# A Nanobody on the Exposed Strand of Glutaredoxin 1

The target was glutaredoxin 1 from Pseudomonadota, a small enzyme of thiol-disulfide chemistry, and the binder was a nanobody of 122 residues. The site posed a mixed chemical problem. Its center was a strand whose backbone was open to hydrogen bonding, with aromatic side chains lying close to charged ones. A binder therefore had to pair with the backbone, cover greasy surface and answer charge, all within a few residues. Structures and binding effects alike were computed, not measured, and could be wrong.

Target sequence: MKFRLYTKNNCPYCQAAISLLAENQKEFECYALDKQPKLLTEIKETYKWGTVPIVVEITEGQEKFIGGFTDLKEYLNKGKQLLQG

Starting binder sequence: QVQLVESGGGLVQPGGSLRLSCAASGFLSDNTRMGWYRQAPGKQRELVARFDEDGRPIYADSVKGRFTISGDNAKNTVYLQMNSLKPEDTAVYYCNANEEEPGPIEIIRNYWGQGTQVTVSS

Here is the predicted structure of the unmutated complex.
């Protein structure tokens, strides 16, 4: 299980999402698309999500769209509650 | 697709030594930073040793002077020499790699190994 992020530089929520994944000991790949604006537009259309970061979870080749930073934070907190509860 | 494989764990008496190895089963860029973390039962994973941005070692206070991180960035291998082991060092030890790949798309990848058990007990 790992995460894929689509980001831009100078994006505070993108930096926060990367830090949150690292603090939670998650494997991830982060693609900064500042030099690829057409590709970023296509990715936003694919996930129907207009902002960065775009966060996806990958489990055995299957994708689950998570959302942005706030959605990632909530998603990881739900996982912690299930393990602790 | 890169996998990190740790080895060298085992059972050792207090005061003993172990040497851990971590090798990547694939290609990592020269701009990869590797390190060691550990997790004891019921505790959060914590940093043990890593290299900083300048290639200098950083250690947790609890292991300074007893543990030594070493390796060669070009060989995608990192080692942890653990001396003067204590029962409190008992944990699963994990290798971590953070790879940064420059280019038209800047890529950051973070990898974890499966872990190797270290048990310090008389």
């Amino acid at each position: 299980m790992k995460f894929r992020l689509y980001t831009k530089n100078n994006c505070p929520y993108c930096q926060a999402a990367i830090s949150l994944l690292a603090e939670n000991q998650k494997e991830f790949e982060c693609y900064a698309l500042d030099k690829q604006p057409k590709l970023l537009t296509e990715i936003k259309e694919t996930y129907k999500w207009g902002t960065v970061p775009i966060v996806v979870e990958i489990t055995e080749g299957q994708e689950k769209f998570i959302g942005g930073f706030t959605d990632l934070k909530e998603y990881l907190n739900k996982g912690k509650q299930l393990l602790q509860g | 697709q890169v996998q990190l494989v740790e080895s060298g764990g085992g059972l050792v008496q207090p005061g003993g030594s172990l040497r851990l190895s971590c090798a990547a089963s694939g290609f990592l860029s020269d701009n990869t930073r590797m390190g060691w973390y550990r997790q004891a039962p019921g505790k959060q994973r914590e940093l043990v040793a890593r290299f900083d941005e300048d290639g200098r070692p950083i250690y947790a206070d609890s292991v300074k002077g007893r543990f030594t991180i070493s390796g060669d960035n070009a060989k995608n291998t990192v080692y942890l020499q653990m001396n003067s082991l204590k029962p409190e060092d008992t944990a699963v030890y994990y290798c971590n790699a953070n790879e940064e790949e420059p280019g038209p798309i800047e890529i950051i990848r973070n990898y974890w190994g499966q872990g190797t058990q270290v048990t310090v007990s008389s």

Numbering is sequential along each chain. In the starting model, most contacts came from the nanobody's third binding loop, CDR3. The backbones of binder residues Glu106, Ile108 and Asn110 bonded to those of target Ala32, Cys30 and Phe28. Among the side chains, Ile105 covered target Tyr31, Leu33 and Gln36, Ile107 lay on Tyr31, and Arg109 formed a salt bridge with Glu29. Framework residues Arg45 and Trp112 both rested on target Gln25, and Trp112 also met Glu27.

In each trial, changes were made to the template, the best design so far, which at first was the starting binder.

1. Trial 1 placed valine in place of Ile107 and glutamate in place of Asn110, both in CDR3. Ile107 lay against target Tyr31. The Asn110 side chain bonded to the backbone of Lys26 and rested on Phe28. Once the two changes were introduced, the interaction between this binder and the target was predicted to weaken greatly, and the template stood. The model found no reliable placement for the variant. One likely reason is that glutamate brought a charge to a position that sat against the nonpolar ring of Phe28.

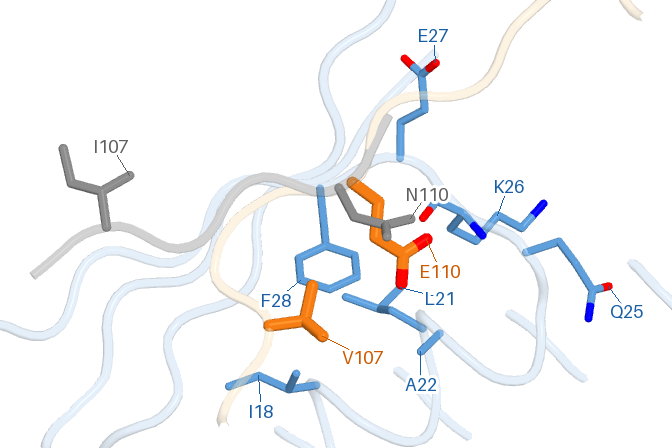
Valine in place of Ile107 and glutamate in place of Asn110, laid onto the earlier pose near target Gln25, Lys26 and Phe28, with old side chains gray, new ones orange and target residues blue. Only one of the repeated predictions is pictured each time, with dashes for its possible hydrogen bonds; some don't hold up in repeat predictions, and the text doesn't count them.

2. Trial 2 placed aspartate in place of Asn98 and lysine in place of Asn110. Asn98, early in CDR3, only grazed target Phe28, while Asn110 held its bonds to Lys26 and Phe28. In the double variant, the bond with the target was predicted to be far weaker than in the template, which was kept. Again no dependable pose emerged. Both changes set a full charge near Phe28, which may have been costly there.

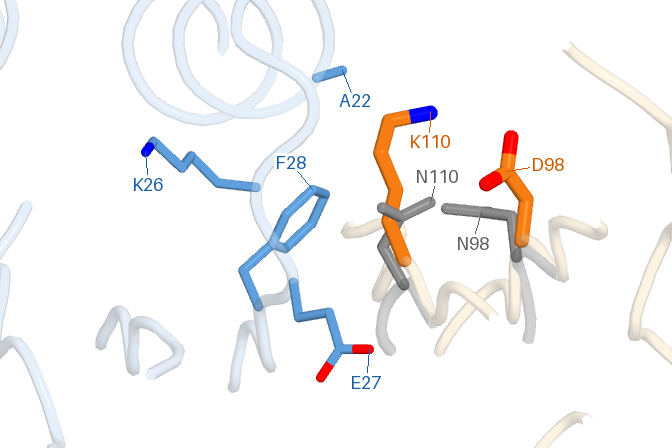
Aspartate in place of Asn98 and lysine in place of Asn110, laid onto the earlier pose near target Lys26, Glu27 and Phe28.

3. Trial 3 placed valine in place of Ile107 and isoleucine in place of Tyr111. Ile107 covered target Tyr31, and Tyr111, near the end of CDR3, made slight contact with Glu27. The variant carrying both was predicted to bind the target better, and both changes entered the template. Val107 still lay on Tyr31, and Ile111 still met Glu27 only lightly. The contacts hardly moved, so they do not explain the gain or divide it between the changes.

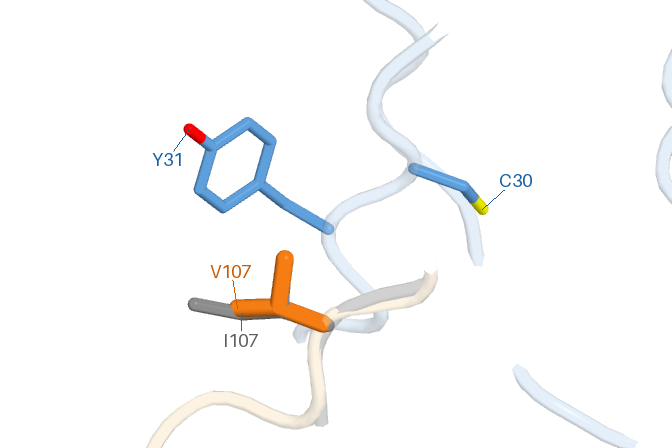
Valine in place of Ile107, beside target Cys30 and Tyr31.

4. Trial 4 placed asparagine in place of Gly103, arginine in place of Ile105 and aspartate in place of Glu106. Gly103 came near target Lys35, Ile105 covered Tyr31, Leu33 and Gln36, and Glu106 bonded to Asn9. Once the three changes were introduced, the interaction between this binder and the target was predicted to weaken greatly, so none was kept. The variant had no trustworthy placement. Arginine probably suited the nonpolar contact with Leu33 poorly, though the other two changes may also have contributed.

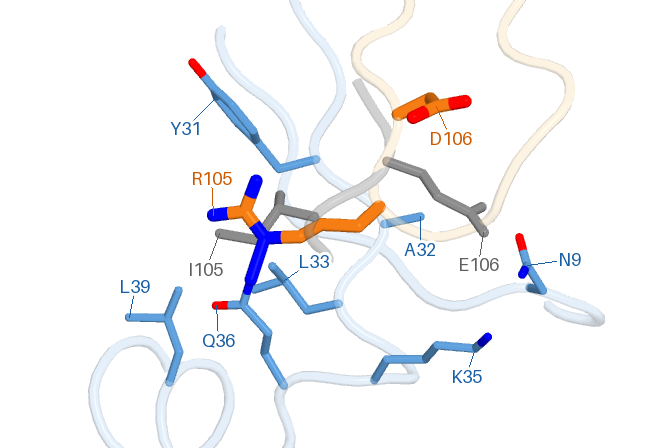
Arginine in place of Ile105 and aspartate in place of Glu106, near target Asn9, Tyr31, Leu33 and Gln36.

5. Trial 5 placed tryptophan in place of Ile105 and arginine in place of Ile111. Ile105 filled the space over target Tyr31, Leu33 and Gln36, and Ile111 touched Glu27 lightly. In this variant, the bond with the target was predicted to be far weaker than in the template, which did not change. The pose could not be settled. Tryptophan is nonpolar enough for this surface, so its much larger size is the likelier difficulty at position 105.

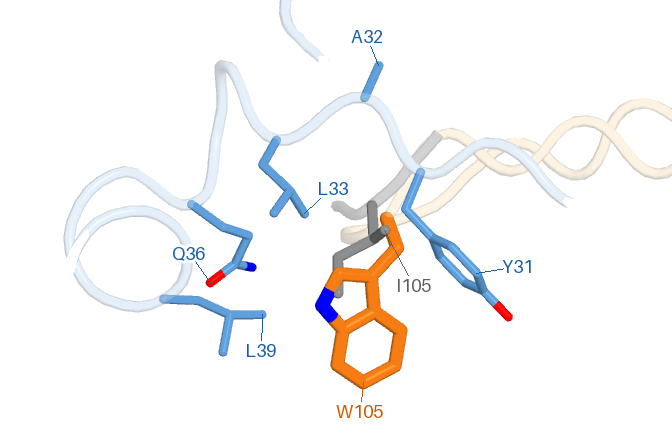
Tryptophan in place of Ile105, near target Tyr31, Leu33, Gln36 and Leu39.

6. Trial 6 placed tyrosine in place of Pro104 and leucine in place of Asn110. Pro104 skirted target Lys35 and Gln36, while Asn110 bonded to the Lys26 backbone and lay on Phe28. The variant was predicted to bind the target far worse, and the template was retained. No firm pose was available to show what leucine or tyrosine did. Leucine could not replace the side-chain hydrogen bond of asparagine, but the loss cannot be assigned to it alone.

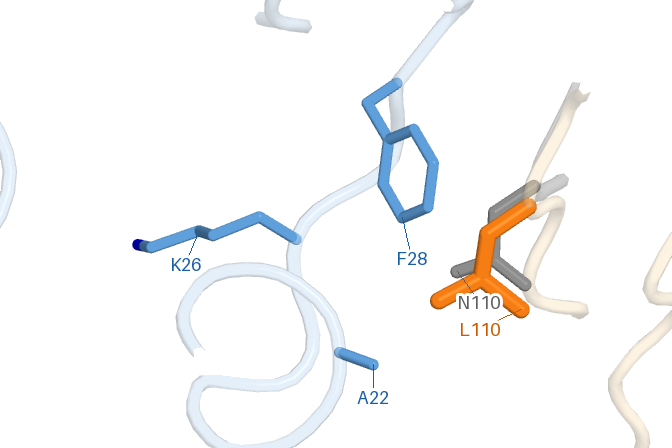
Leucine in place of Asn110, near target Ala22, Lys26 and Phe28.

7. Trial 7 placed isoleucine in place of Val107, phenylalanine in place of Ile108 and valine in place of Asn110. Val107 lay on target Tyr31, Ile108 paired with the backbone of Cys30, and Asn110 bonded to Lys26 and Phe28. Once these changes were introduced, the interaction between this binder and the target was predicted to strengthen, and all three were carried forward. Phe108 now covered Phe28 and kept its backbone bond to Cys30. Val110 gave up the bond to Lys26 but still paired with and covered Phe28. The added nonpolar contact around Phe28 probably helped, though the changes were not separated.

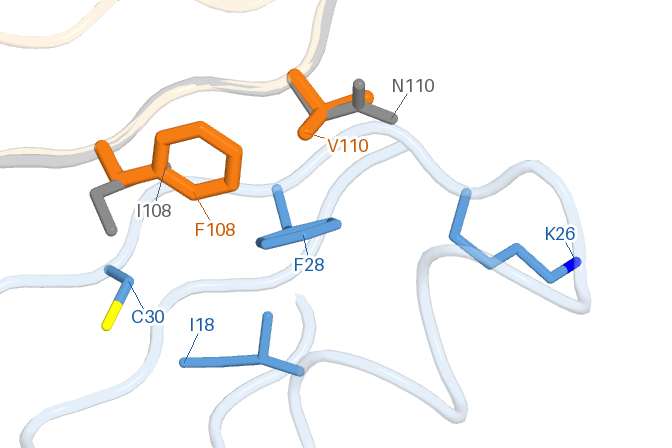
Phenylalanine in place of Ile108 and valine in place of Asn110, around target Lys26, Phe28 and Cys30.

8. Trial 8 placed methionine in place of Glu106, leucine in place of Ile107 and leucine in place of Arg109. These binder residues had met target Asn9, Tyr31 and Glu29 respectively, the last through a salt bridge. In the triple variant, the bond with the target was predicted to be far weaker than in the template, so the changes were dropped. The model settled on no clear pose. Leucine carries no charge and could not have kept the salt bridge to Glu29, a plausible part of the loss.

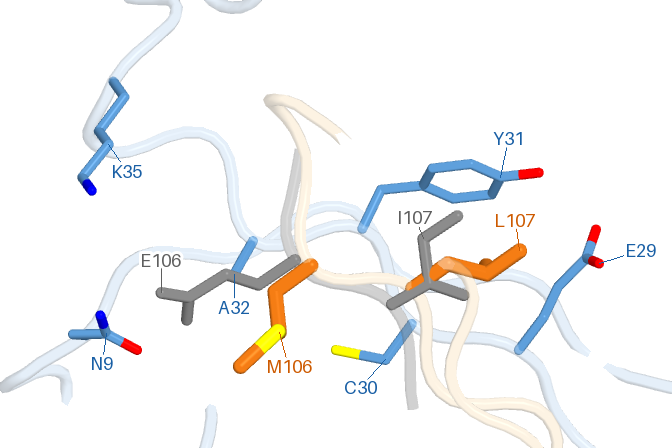
Methionine in place of Glu106 and leucine in place of Ile107, near target Asn9, Tyr31 and Ala32.

9. Trial 9 placed asparagine in place of Glu106, tyrosine in place of Phe108 and phenylalanine in place of Val110. Glu106 bonded to target Asn9, and both Phe108 and Val110 covered Phe28. The variant was predicted to bind the target far worse, and the template was unchanged. Here the pose was clear. Tyr108 reached Ile18, Phe28 and Cys30, and Phe110 reached Ala22 and Phe28, but Asn106 lost the bond to Asn9. Wider nonpolar contact evidently did not make up for the other effects, perhaps including that lost bond.

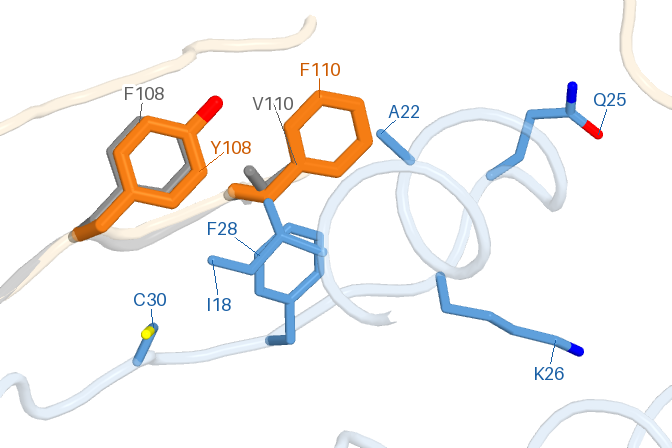
Tyrosine in place of Phe108 and phenylalanine in place of Val110, around target Ile18, Ala22, Phe28 and Cys30.

10. Trial 10 placed tryptophan in place of Ile105 and tyrosine in place of Ile111. Ile105 covered target Tyr31, Leu33 and Gln36, and Ile111 brushed Glu27. Once both were introduced, the interaction between this binder and the target was predicted to weaken greatly, and neither was kept. Trp105 held Gln36 and gained Leu39 but left Tyr31 and Leu33, while Tyr111 still met Glu27 only faintly. The large ring system probably fitted less well than isoleucine over Tyr31 and Leu33.

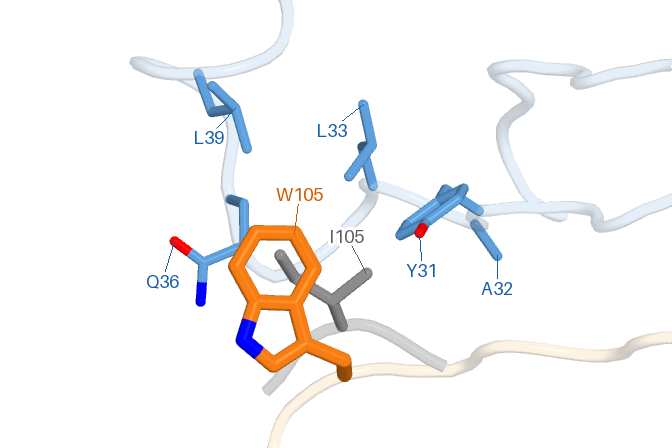
Tryptophan in place of Ile105, near target Tyr31, Leu33, Gln36 and Leu39.

11. Trial 11 placed threonine in place of Gly103 and glycine in place of Arg109. Gly103 sat near target Lys35, and Arg109 formed the salt bridge with Glu29. In this variant, the bond with the target was predicted to be far weaker than in the template, which remained in place. No convincing pose was found. Glycine has no side chain with which to answer the charge of Glu29, a likely contributor.

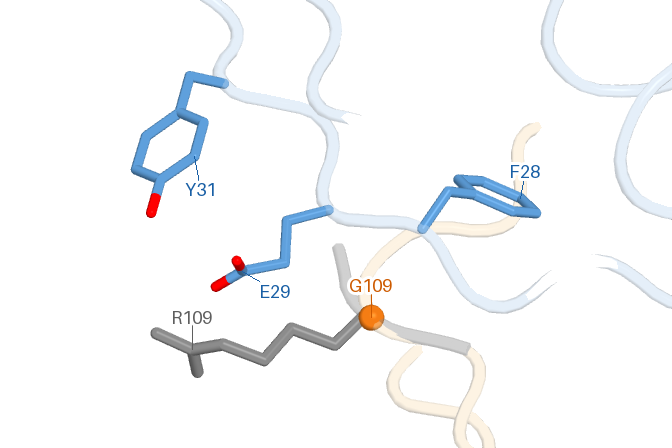
Glycine in place of Arg109, laid onto the earlier pose near target Phe28, Glu29 and Tyr31.

12. Trial 12 placed valine in place of Ile105, glycine in place of Glu106 and arginine in place of Ile111. Ile105 covered target Tyr31, Leu33 and Gln36, Glu106 bonded to Asn9, and Ile111 grazed Glu27. The variant was predicted to bind the target far worse, and the template was left as it was. Val105 lost Gln36, Gly106 lost Asn9, and Arg111 gained no firm hold on Glu27. Elsewhere, binder Phe108 met Cys30, but Trp112 lost a bond to the Gln25 backbone. The smaller side chains at 105 and 106 probably left too little contact.

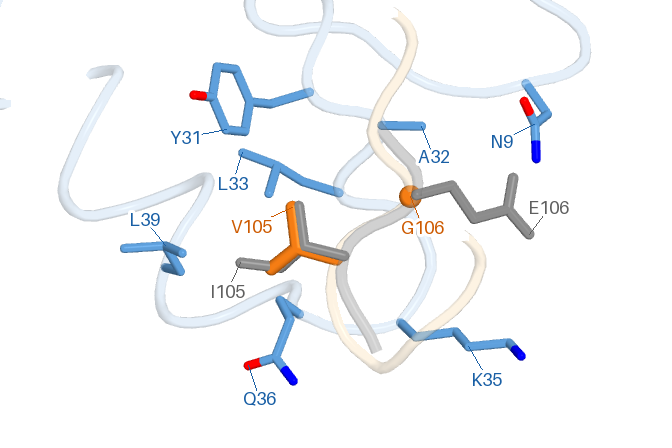
Valine in place of Ile105 and glycine in place of Glu106, near target Asn9, Tyr31, Leu33 and Gln36.

13. Trial 13 placed arginine in place of Asp54, in the second binding loop (CDR2), and tyrosine in place of Glu100, in CDR3. Neither old residue held a steady contact with the target. Once the two were introduced, the interaction between this binder and the target was predicted to strengthen, and both joined the template. Arg54 and Tyr100 made no steady contact either, so the modelled interface gives no reason for the gain.

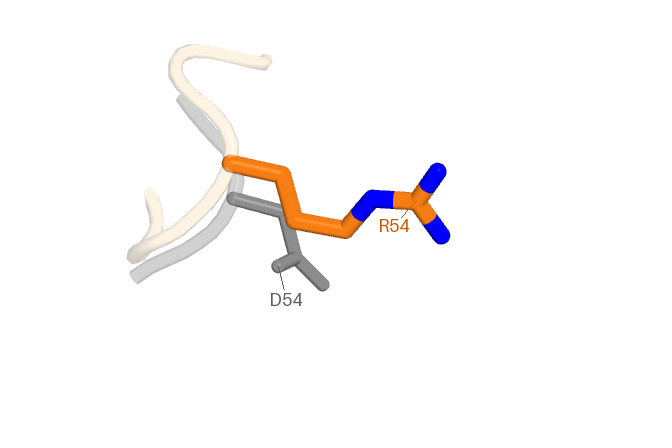
Arginine in place of Asp54, with no target residue close enough to be drawn.

14. Trial 14 placed tyrosine in place of Arg54 and aspartate in place of Pro104. Arg54 had no steady target contact, and Pro104 lay at the margin of target Lys35 and Gln36. In this variant, the bond with the target was predicted to be far weaker than in the template, which kept both residues. The placement was uncertain. Aspartate might have been expected to attract Lys35, so simple charge pairing does not account for the result.

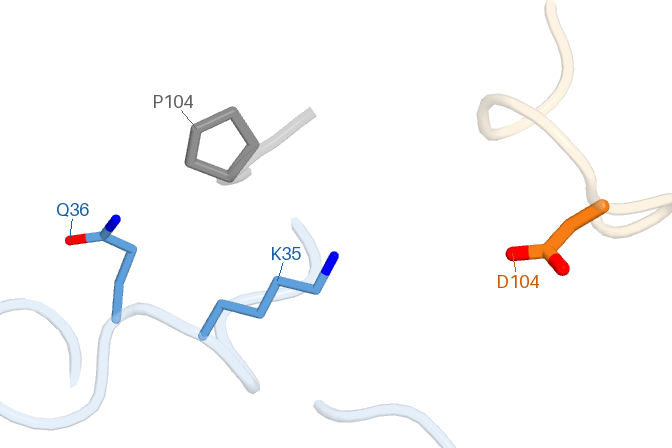
Aspartate in place of Pro104, laid onto the earlier pose near target Lys35 and Gln36.

15. Trial 15 placed arginine in place of Glu106 and methionine in place of Val110. Glu106 bonded to target Asn9, and Val110 covered Phe28. The variant was predicted to bind the target far worse, and the template did not change. Yet Arg106 kept the bond to Asn9, covered Ala32 and formed a salt bridge with Asp34, while Met110 reached Ala22 as well as Phe28. The contacts alone would have suggested a gain, and they leave the loss unexplained.

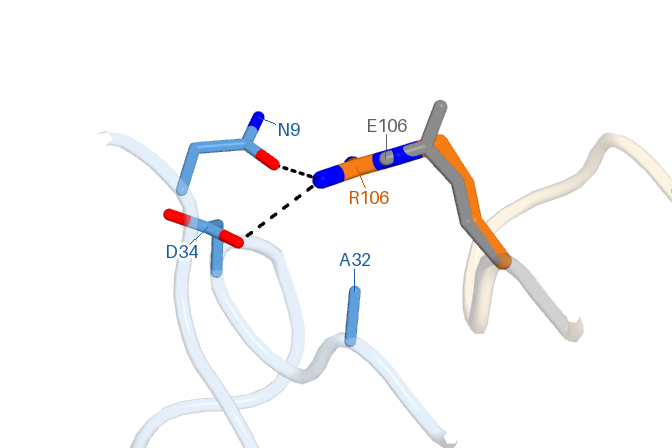
Arginine in place of Glu106, near target Asn9, Ala32 and Asp34.

16. Trial 16 placed glutamine in place of Gly103 and tryptophan in place of Glu106. Gly103 passed close to target Lys35, and Glu106 bonded to Asn9. Once both were introduced, the interaction between this binder and the target was predicted to weaken greatly, and the template was preserved. The model offered no sound pose. Tryptophan is far bulkier than glutamate and has no charge, so it was probably a poor substitute beside polar Asn9.

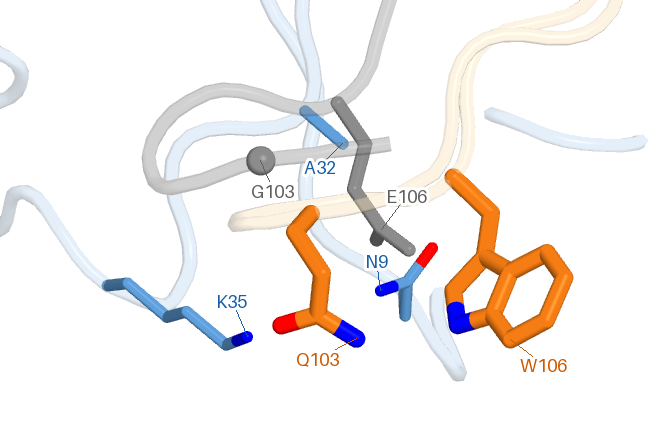
Glutamine in place of Gly103 and tryptophan in place of Glu106, laid onto the earlier pose near target Asn9, Ala32 and Lys35.

17. Trial 17 placed serine in place of Pro104 and tyrosine in place of Glu106. Pro104 lightly met target Lys35 and Gln36, and Glu106 held Asn9. In this variant, the bond with the target was predicted to be far weaker than in the template, so both old residues stayed. No secure placement resulted. Tyrosine can form hydrogen bonds, but its bulky ring may have suited the position less well than glutamate.

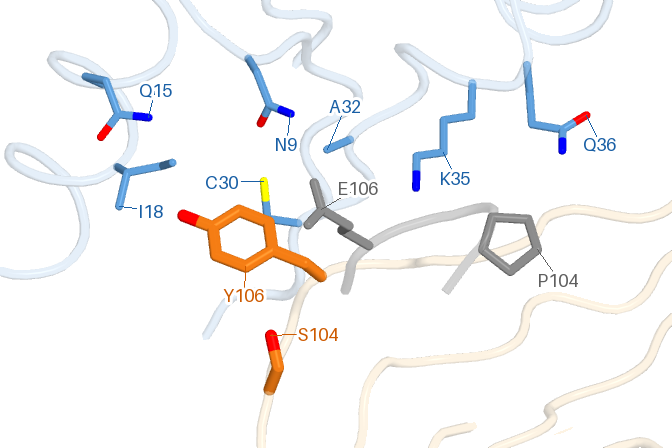
Serine in place of Pro104 and tyrosine in place of Glu106, near target Asn9, Ala32, Lys35 and Gln36.

18. Trial 18 placed leucine in place of Ile105 and phenylalanine in place of Val110. Ile105 covered target Tyr31, Leu33 and Gln36, and Val110 covered Phe28. The variant was predicted to bind the target far worse, and the template was kept. Leu105 retained only Tyr31. Phe110 added Ala22 to Phe28, while binder Glu106 came close to Asp34, which has the same charge. Lost contact at 105 and this repulsion are both plausible causes.

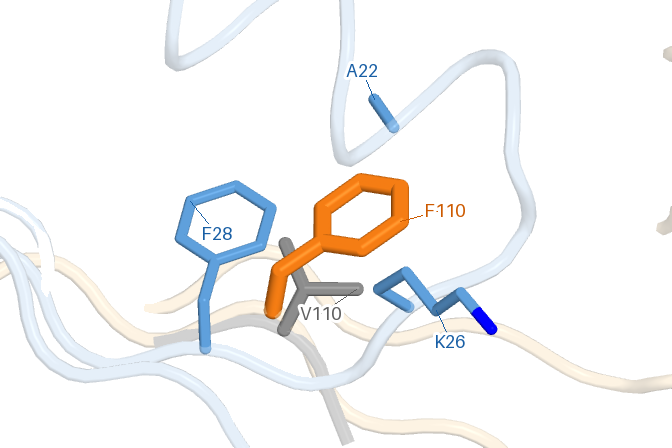
Phenylalanine in place of Val110, near target Ala22, Lys26 and Phe28.

The overall best was therefore the template set in Trial 13, predicted to bind far better than the starting binder. It carried Arg54, Tyr100, Phe108, Val110 and Ile111, with isoleucine again at position 107.

Final binder sequence: QVQLVESGGGLVQPGGSLRLSCAASGFLSDNTRMGWYRQAPGKQRELVARFDERGRPIYADSVKGRFTISGDNAKNTVYLQMNSLKPEDTAVYYCNANEYEPGPIEIFRVIWGQGTQVTVSS

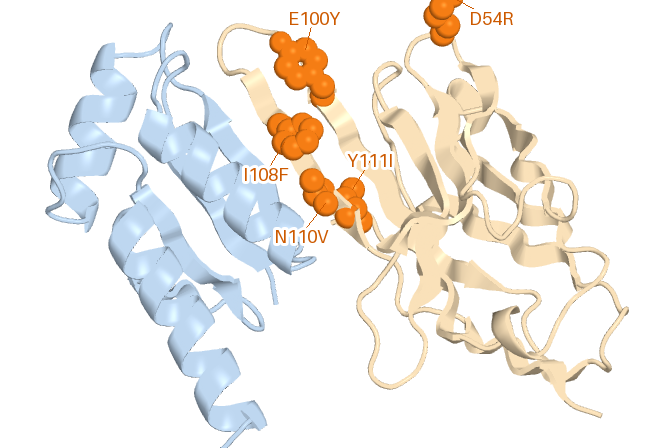
The whole final complex, with the target pale blue, the binder pale orange and the side chains that differ from the start shown as orange spheres.

The predictions favored a binder whose CDR3 paired with the target backbone at Phe28, Cys30 and Ala32 while its side chains met a varied surface. Position 105 called for isoleucine, which covered Tyr31, Leu33 and Gln36. Arginine, tryptophan, valine and leucine there all appeared in weaker variants, though always with other changes. Position 106 favored glutamate, bonded to Asn9. No replacement tried there succeeded, even arginine with its new salt bridge, but none was tested alone.

Position 107 accepted isoleucine or valine against Tyr31. Position 108 favored phenylalanine over Phe28, and position 110 favored valine. At 110, charged residues, leucine, methionine and phenylalanine all fell in weaker combinations, so more bulk or more contact was no guarantee of a gain. Arginine at 109 matched the charge of Glu29, and both uncharged replacements came in weaker variants.

At the margins, the predictions favored leaving Gly103 and Pro104 alone and keeping isoleucine at 111, although the evidence is tangled with neighboring changes. Arg54 and Tyr100 belonged to the best design for reasons its contacts do not show. The safest course was to preserve the backbone pairing and the Asn9 and Glu29 contacts, add nonpolar cover near Phe28 in modest steps, and avoid oversized or charged side chains at 105 and 110.